# Designing an antibody against an anti-sigma factor antagonist

The target is an anti-sigma factor antagonist from Planctomycetota bacterium: MAELFRTQPVEGSHERYELSLSGRIYADSAPALKEHLIGLADKGLKQLLVDGSELEQIDSSGLNVFVHLLKKIRPEGGKIVFYGLNDNIRRVFSITKLETVMGVEADRAAAAGSLGS

The starting antibody Fv, with heavy (H:) and light (L:) chains each numbered sequentially: VH: DVQLQESGPSLVKPSQTLSLTCSVTGDSIKDKALSWIRKFPGNRLEYMGYVLIADFPVYNPSLKSRISITRDTSKNQYYLDLNSVTTEDTATYYCANSGNDYWGQGTLVTVSA VL: DIVLTQSPATLSVTPGNSVSLSCRASQSIRNRLHWYQQKSHESPRLLIKFASTLVSGIPSRFSGSGSGTDFTLSINSVETEDFGMYFCQQEYNPHPTFGGGTKLEIK

Computed backbone of the complex, before any changes:
Amino acid sequence: MAELFRTQPVEGSHERYELSLSGRIYADSAPALKEHLIGLADKGLKQLLVDGSELEQIDSSGLNVFVHLLKKIRPEGGKIVFYGLNDNIRRVFSITKLETVMGVEADRAAAAGSLGS
Amino acid sequence: DVQLQESGPSLVKPSQTLSLTCSVTGDSIKDKALSWIRKFPGNRLEYMGYVLIADFPVYNPSLKSRISITRDTSKNQYYLDLNSVTTEDTATYYCANSGNDYWGQGTLVTVSA
Amino acid sequence: DIVLTQSPATLSVTPGNSVSLSCRASQSIRNRLHWYQQKSHESPRLLIKFASTLVSGIPSRFSGSGSGTDFTLSINSVETEDFGMYFCQQEYNPHPTFGGGTKLEIK
Repeated sequence: MAELFRTQPVEGSHERYELSLSGRIYADSAPALKEHLIGLADKGLKQLLVDGSELEQIDSSGLNVFVHLLKKIRPEGGKIVFYGLNDNIRRVFSITKLETVMGVEADRAAAAGSLGS
Repeated sequence: DVQLQESGPSLVKPSQTLSLTCSVTGDSIKDKALSWIRKFPGNRLEYMGYVLIADFPVYNPSLKSRISITRDTSKNQYYLDLNSVTTEDTATYYCANSGNDYWGQGTLVTVSA
Repeated sequence: DIVLTQSPATLSVTPGNSVSLSCRASQSIRNRLHWYQQKSHESPRLLIKFASTLVSGIPSRFSGSGSGTDFTLSINSVETEDFGMYFCQQEYNPHPTFGGGTKLEIK
């Protein structure tokens, strides 16, 4: 559980968090991830920077977590941006059009820049 | 093998709601996205919006107060509702899959008194 | 809204000649630009995705180039079946838009 995801606030911001993902995010782990991220949104999270460099696989259960989070934070101007995704996951974001509503960037600097300041 | 087919009325009166259905065969829509696009007289295309997984819609801002894009995964269908139509909404309406490489044949909707 | 400006509005060409169609974006859209062909009484047909990727089944005489704000669709040795409308479309945030189109017609 804890090894699949870890969050930390970004220094200098009370509304931006960094989420690190690893391994496989499927139906068995998606509920815990959702509960955690929605809890952070209730506490004021508006911007999520997602490090996917160690993420191997994610299915629709895992992707729905981020869509639900986006539904919650978007009215407040919230954003979600991923970086470091492998080619298979990038393809899934492209064919599902998820990359049109969530950022997908090559590295952390580009992802952080896309969130603005 | 994926096929899309638009259906609905060809004539709608001003101030009414235009309602169209996009029926999909050859694939499940459960984890897919779909777009609605229209072509006006004079060959201008407008991207109306699309709906993503978990029923997350993205709408053209010019239509946001009038448009609804929904789906029923048990029927493998998507829906377009456009409220309060005027003659300026006369167009051929298309649905297109996520990659926009499969399109329905289009359905002409005329808005006229 | 991101505005796409296509030029020329009409392009007359003799079959066998080559042409280039321009699409300019009002801000950078990186490579997130797609090209479509639409003939009379047909649905739009995707030709090029992501500025330069030829779609499977599209003839190799079609090619795309550009990034940022300036994009080009090239047709080498135009054939009679190529006449019709050509549209560019961006899918950069916040929402997709189309260009006004270029009509390719016989000279």

All structures and binding outcomes here are computed predictions, not measurements.

## The light-chain charges and CDR-H3

Q: In trial 1, what does L:Arg30→Asn/L:Arg32→Asn do to the starting design, our first parent?

A: Predicted affinity falls sharply, and no reliable binding pose emerges. In the parent, these CDR-L1 arginines form salt bridges with target Glu105 and Glu99, respectively. Neutral asparagine cannot replace that charge pairing, which probably explains the loss.

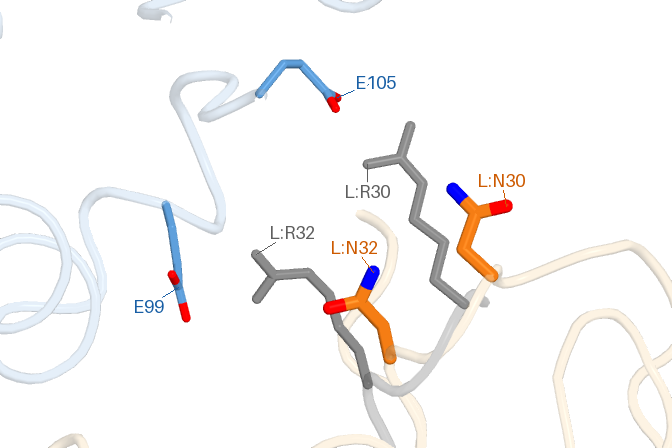
L:Arg30→Asn/L:Arg32→Asn near target Glu99 and Glu105, with old side chains gray, new ones orange and target residues blue. Dashes in these pictures mark polar contacts in a single prediction; the description keeps to bonds found in a majority of the models.

Q: Trial 2 makes H:Ser98→Arg/L:Arg32→Glu. How does it fare?

A: It is a much poorer predicted binder, with no dependable pose. H:Ser98 in CDR-H3 hydrogen-bonds to the target's Ile95 backbone and Lys97, where a long, positive arginine may fit badly. L:Glu32 would also face target Glu99 with a like charge.

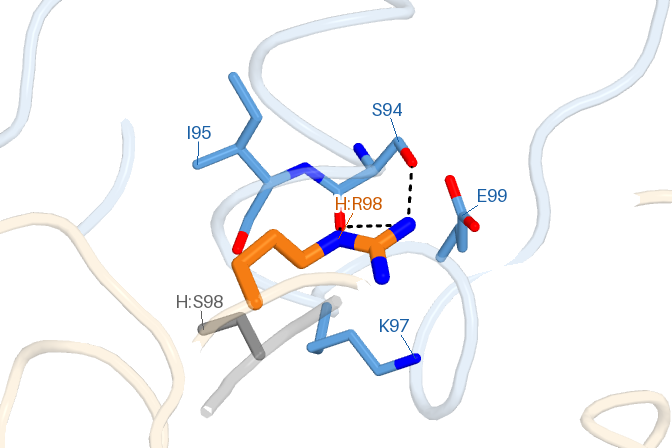
H:Ser98→Arg beside target Ser94, Ile95, Lys97 and Glu99.

## CDR-H2 and the hydrophobic surface

Q: What follows from H:Leu52→Ile/H:Val58→Trp/H:Asn97→Glu in trial 3?

A: Predicted affinity decreases. H:Leu52 rests against target Lys97 and Val101, whereas isoleucine only grazes them, perhaps because it branches closer to the backbone. The other two positions go from marginal contact to nothing stable. H:Ala33 gains contact with target Thr96, but H:Ser98 loses both hydrogen bonds and L:Arg32 its packing against target Glu99.

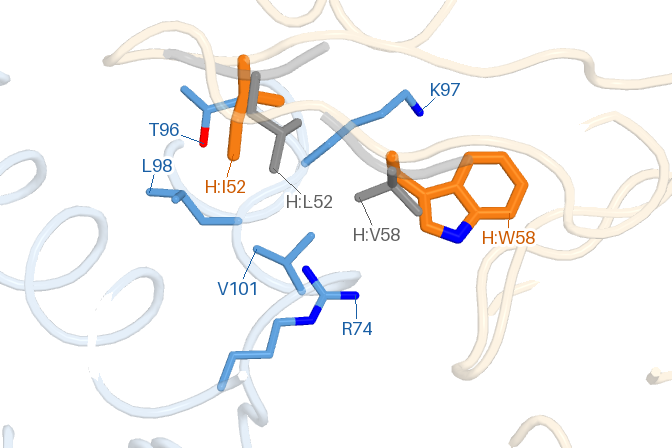
H:Leu52→Ile/H:Val58→Trp with target Arg74, Thr96, Lys97, Leu98 and Val101.

Q: How does trial 4, H:Phe56→Ile/H:Asn100→Phe, compare with the parent?

A: It scores far below the parent in predicted binding, and its placement is uncertain. H:Phe56 covers target Val67, Leu70, Lys71, Arg74 and Val101, a span that isoleucine probably cannot match. H:Asn100 only brushes target Lys97, though added bulk there could also hurt.

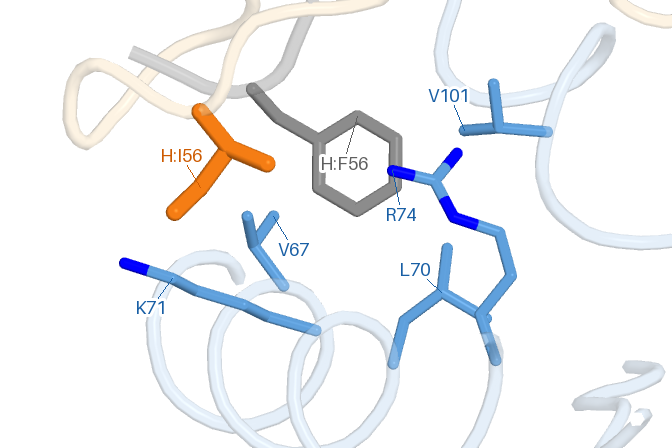
H:Phe56→Ile among target Val67, Leu70, Lys71, Arg74 and Val101.

Q: And H:Phe56→Asp/L:Arg30→Gly in trial 5?

A: The pair is predicted to weaken binding greatly, leaving no convincing pose. Aspartate might seem suited to target Lys71 and Arg74, but it replaces a ring that also covers hydrophobic residues. Glycine meanwhile removes the salt bridge to target Glu105, so either substitution could be responsible.

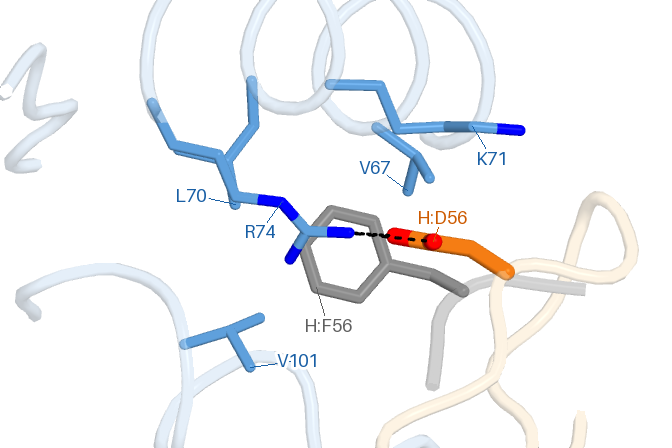
H:Phe56→Asp with target Val67, Leu70, Lys71, Arg74 and Val101.

Q: Trial 6 introduces H:Leu52→Gly/H:Ala54→Val. What happens?

A: Predicted affinity drops steeply, and the complex cannot be modelled reliably. Glycine removes the side chain lying against target Lys97 and Val101. H:Ala54 touches target Val67 and hydrogen-bonds through its backbone to target Lys71, an arrangement that branched valine may disturb.

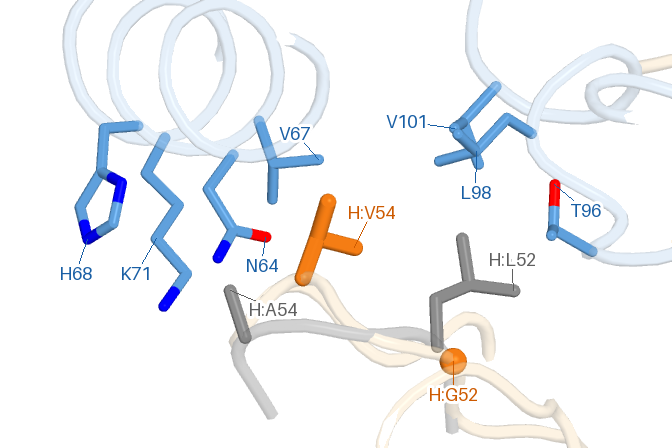
H:Leu52→Gly/H:Ala54→Val laid onto the parent's pose, near target Val67, Lys71, Leu98 and Val101.

Q: What about H:Leu52→Glu/H:Ala54→Ser at the same positions in trial 7?

A: This is also a far poorer predicted binder without a settled pose. Glutamate could in principle pair with target Lys97, but it puts a charge beside target Val101, where leucine offers nonpolar contact. Serine's effect cannot be separated out.

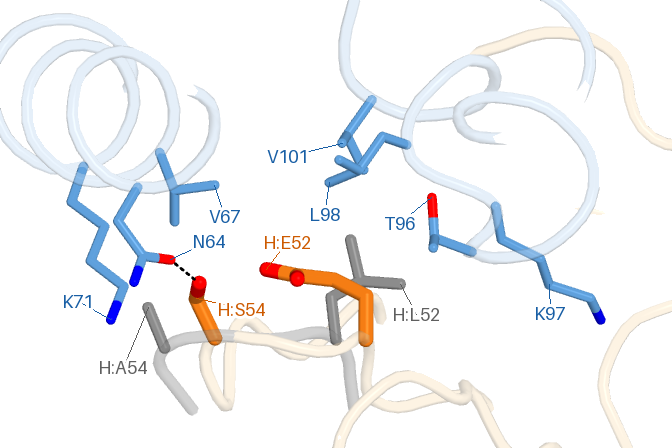
H:Leu52→Glu/H:Ala54→Ser near target Val67, Lys71, Lys97 and Val101.

## Around target Lys97 and the neighboring helices

Q: What is the effect of H:Ser98→Gly/L:Arg32→Lys in trial 8?

A: Predicted affinity rises, and this design becomes the parent. Glycine gives up the hydrogen bond to target Ile95 but keeps its backbone bond to target Lys97. Lysine preserves the salt bridge to target Glu99, with less packing. H:Asn100 now hydrogen-bonds to target Lys97, and H:Tyr50 packs against target Thr100. The two substitutions may together let the surfaces settle closer.

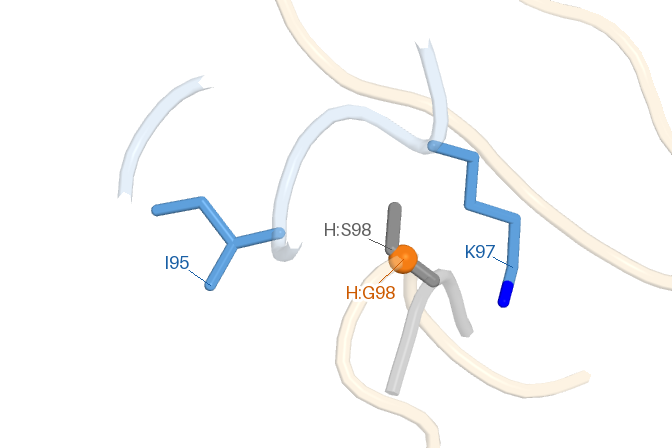
H:Ser98→Gly beside target Ile95 and Lys97.

Q: Where does H:Ile53→Leu/H:Ala54→Asn lead in trial 9?

A: Predicted affinity is essentially unchanged, so the parent stays. H:Asn54 keeps alanine's contacts and adds packing and hydrogen bonds with target Asn64 and Lys71. H:Leu53 still touches target Asn64 and Val67 but loses Leu63 and Leu98. The gains and losses plausibly cancel.

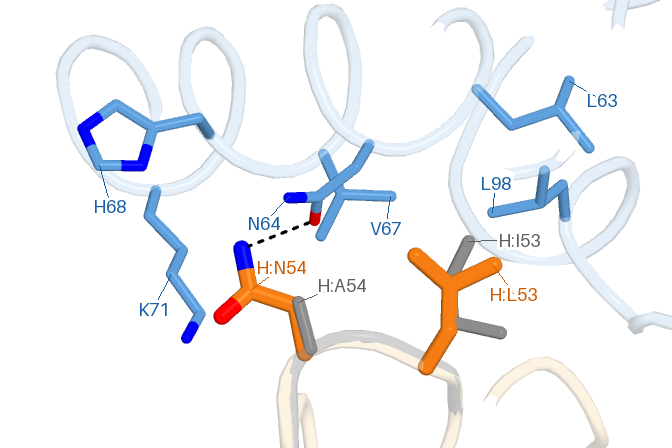
H:Ile53→Leu/H:Ala54→Asn with target Leu63, Asn64, Val67, Lys71 and Leu98.

Q: Trial 10 combines H:Asp31→Tyr/H:Leu52→Ala/H:Gly98→Asn. What results?

A: Predicted affinity decreases greatly, and no pose can be trusted. Tyrosine replaces the CDR-H1 aspartate that hydrogen-bonds to target Ser60, alanine shortens the reach toward target Lys97 and Val101, and asparagine adds bulk where the backbone meets target Lys97. Any of these could contribute.

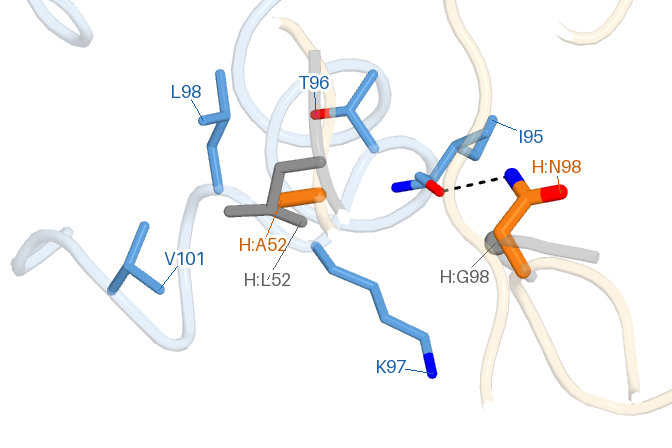
H:Leu52→Ala/H:Gly98→Asn near target Ile95, Thr96, Lys97, Leu98 and Val101.

Q: In trial 11, how does H:Ile53→Leu/H:Ala54→Asn/L:Pro96→Leu perform?

A: It is a better predicted binder and takes over as parent. H:Asn54 again bonds to target Asn64 and Lys71, while H:Leu53 loses target Leu63 but now keeps Leu98. Only L:Pro96→Leu distinguishes this from trial 9, so it appears to tip the balance. The contacts hardly explain why: proline makes no lasting contact, leucine merely skims target Thr100, and L:Glu91 trades its salt bridge with target Lys97 for a place near the like-charged Glu99.

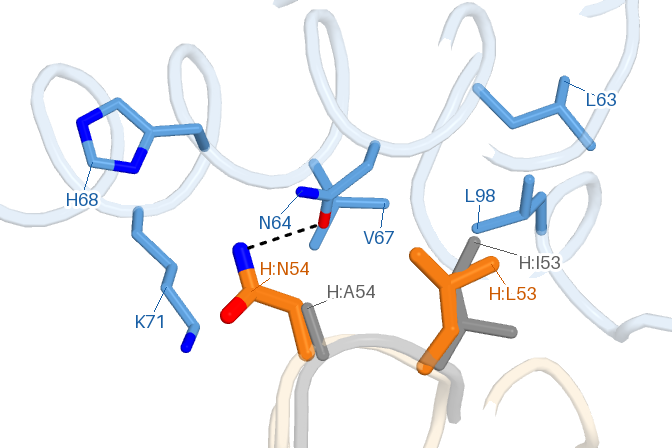
H:Ile53→Leu/H:Ala54→Asn alongside target Leu63, Asn64, Val67, Lys71 and Leu98.

Q: What does H:Asp31→Ser/H:Asn54→Thr do in trial 12?

A: It is predicted to weaken binding substantially. Serine keeps the hydrogen bond to target Ser60 but loses the packing. Threonine, shorter than asparagine and branched, loses the hydrogen bonds to target Asn64 and Lys71 and scarcely reaches either. New contacts from H:Leu53 to target Leu63 and Thr96 apparently cannot compensate.

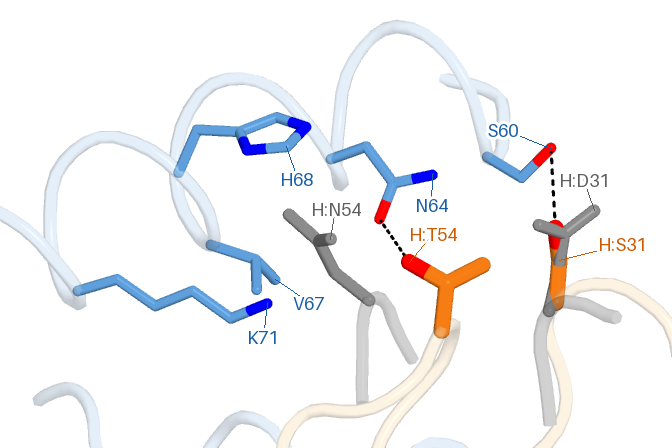
H:Asp31→Ser/H:Asn54→Thr with target Ser60, Asn64, Val67 and Lys71.

## CDR-L3 and its heavy-chain neighbors

Q: How does H:Gly98→Val/L:Glu91→Asn turn out in trial 13?

A: Predicted affinity falls a long way, with no credible pose. Asparagine would relieve the like-charge pairing with target Glu99, but might disrupt L:Glu91's packing against target Thr100. Valine may crowd the backbone bond to target Lys97, as arginine and asparagine may have at H:98.

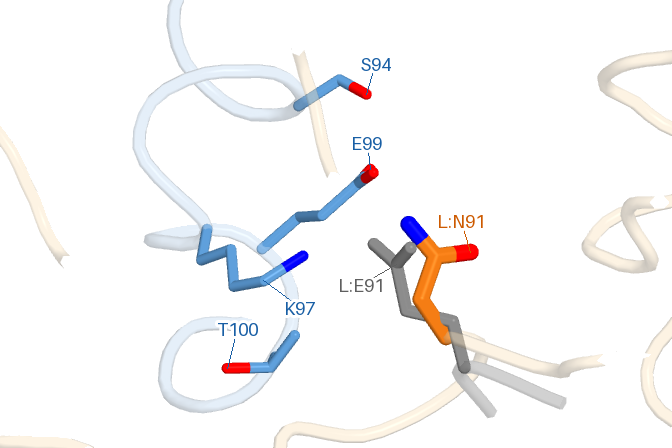
L:Glu91→Asn laid onto the parent's pose, near target Ser94, Lys97, Glu99 and Thr100.

Q: Trial 14 makes H:Asn100→Gly/L:Pro94→Glu. What changes?

A: Predicted affinity holds about level, and the parent is retained. L:Pro94 only grazes target Thr100, whereas glutamate forms a backbone hydrogen bond with it and a salt bridge with target Arg74. L:Glu91 also regains its bridge to target Lys97. Glycine, however, forfeits H:Asn100's hydrogen bond to that lysine, possibly offsetting the gains.

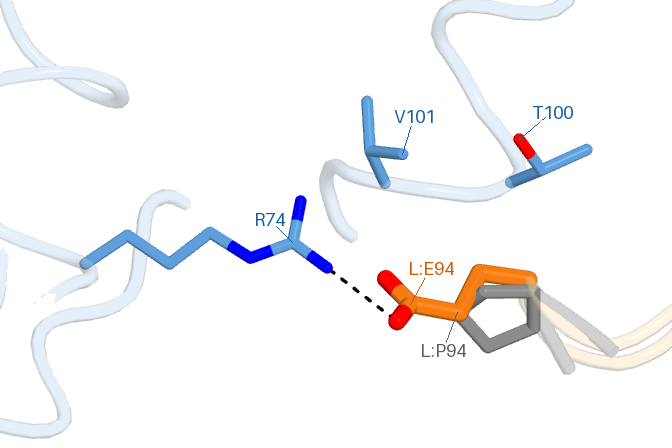
L:Pro94→Glu with target Arg74, Thr100 and Val101.

Q: What comes of L:Tyr92→Phe/L:Pro94→Glu in trial 15?

A: Predicted affinity increases, making this the new parent. L:Glu94 again pairs with target Arg74, this time with H:Asn100 intact, although H:Leu53 loses contact with target Leu98. Neither aromatic residue at L:92 contacts the target consistently. The salt bridge is the likelier explanation, but neither substitution is tested alone.

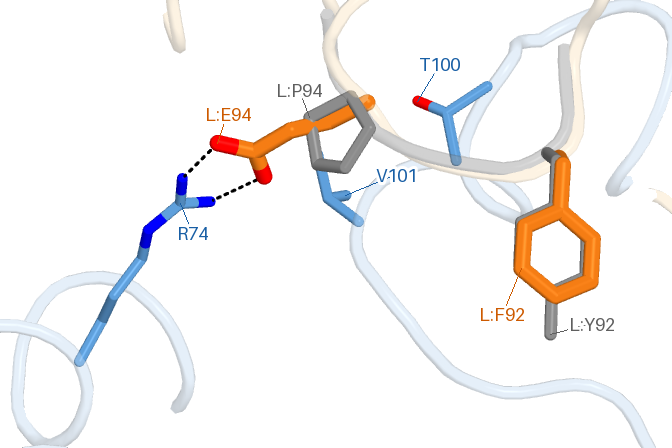
L:Tyr92→Phe/L:Pro94→Glu with target Arg74, Thr100 and Val101.

Q: In trial 16, how does H:Ala33→Thr/L:Leu96→Arg compare?

A: It scores far below the parent in predicted affinity. Threonine exchanges alanine's packing against target Thr96 and Lys97 for a hydrogen bond to the Thr96 backbone. Arginine, like leucine, only brushes target Lys97 and Thr100, but brings a potentially repulsive charge near that lysine. H:Leu53 gains target Thr96 and Leu98, yet H:Asp31 and H:Tyr50 lose packing and H:Asn54 loses its bond to target Asn64, suggesting a shifted interface.

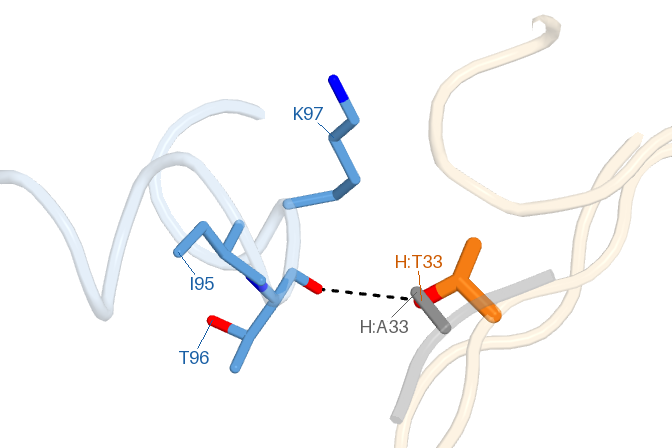
H:Ala33→Thr beside target Ile95, Thr96 and Lys97.

## What the target wants from a binder

The best design comes from trial 15 and is a far better predicted binder than the start, with a confidently modelled interface. It carries H:Ile53→Leu/H:Ala54→Asn/H:Ser98→Gly and L:Arg32→Lys/L:Tyr92→Phe/L:Pro94→Glu/L:Pro96→Leu.

Its sequence is: VH: DVQLQESGPSLVKPSQTLSLTCSVTGDSIKDKALSWIRKFPGNRLEYMGYVLLNDFPVYNPSLKSRISITRDTSKNQYYLDLNSVTTEDTATYYCANGGNDYWGQGTLVTVSA VL: DIVLTQSPATLSVTPGNSVSLSCRASQSIRNKLHWYQQKSHESPRLLIKFASTLVSGIPSRFSGSGSGTDFTLSINSVETEDFGMYFCQQEFNEHLTFGGGTKLEIK

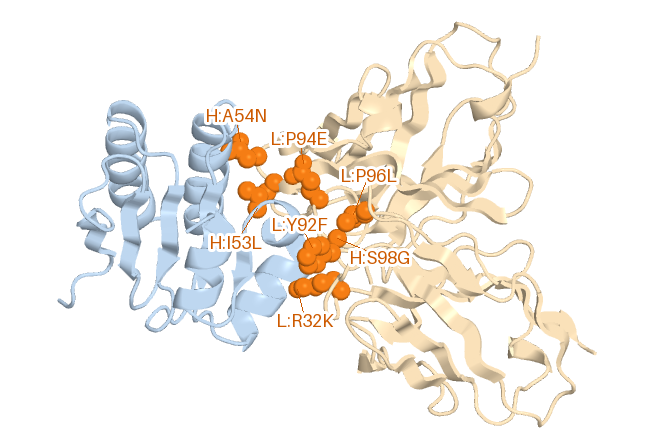
The whole final complex, with the target pale blue, the binder pale orange and side chains that differ from the start as orange spheres.

Because substitutions come in groups, most single-position preferences are inferences. The predictions favor a hydrophobic CDR-H2: leucine at H:52 against target Lys97 and Val101, leucine or isoleucine at H:53 against Val67, and an aromatic ring at H:56 across Val67, Leu70, Lys71 and Arg74. Asparagine at H:54 adds hydrogen bonds to target Asn64 and Lys71, while aspartate at H:31 engages target Ser60.

Around target Lys97, they favor small residues at H:33 and H:98, with H:Asn100 supplying a hydrogen bond and H:Tyr50 also reaching target Thr100. On the light chain, they favor positive side chains at L:30 and L:32 for target Glu105 and Glu99, a negative one at L:94 for target Arg74, and leucine at L:96.

They disfavor removing or reversing the CDR-L1 charges, shrinking or charging H:52 and H:56, placing valine or threonine at H:54, enlarging H:33 or H:98, and putting arginine near target Lys97.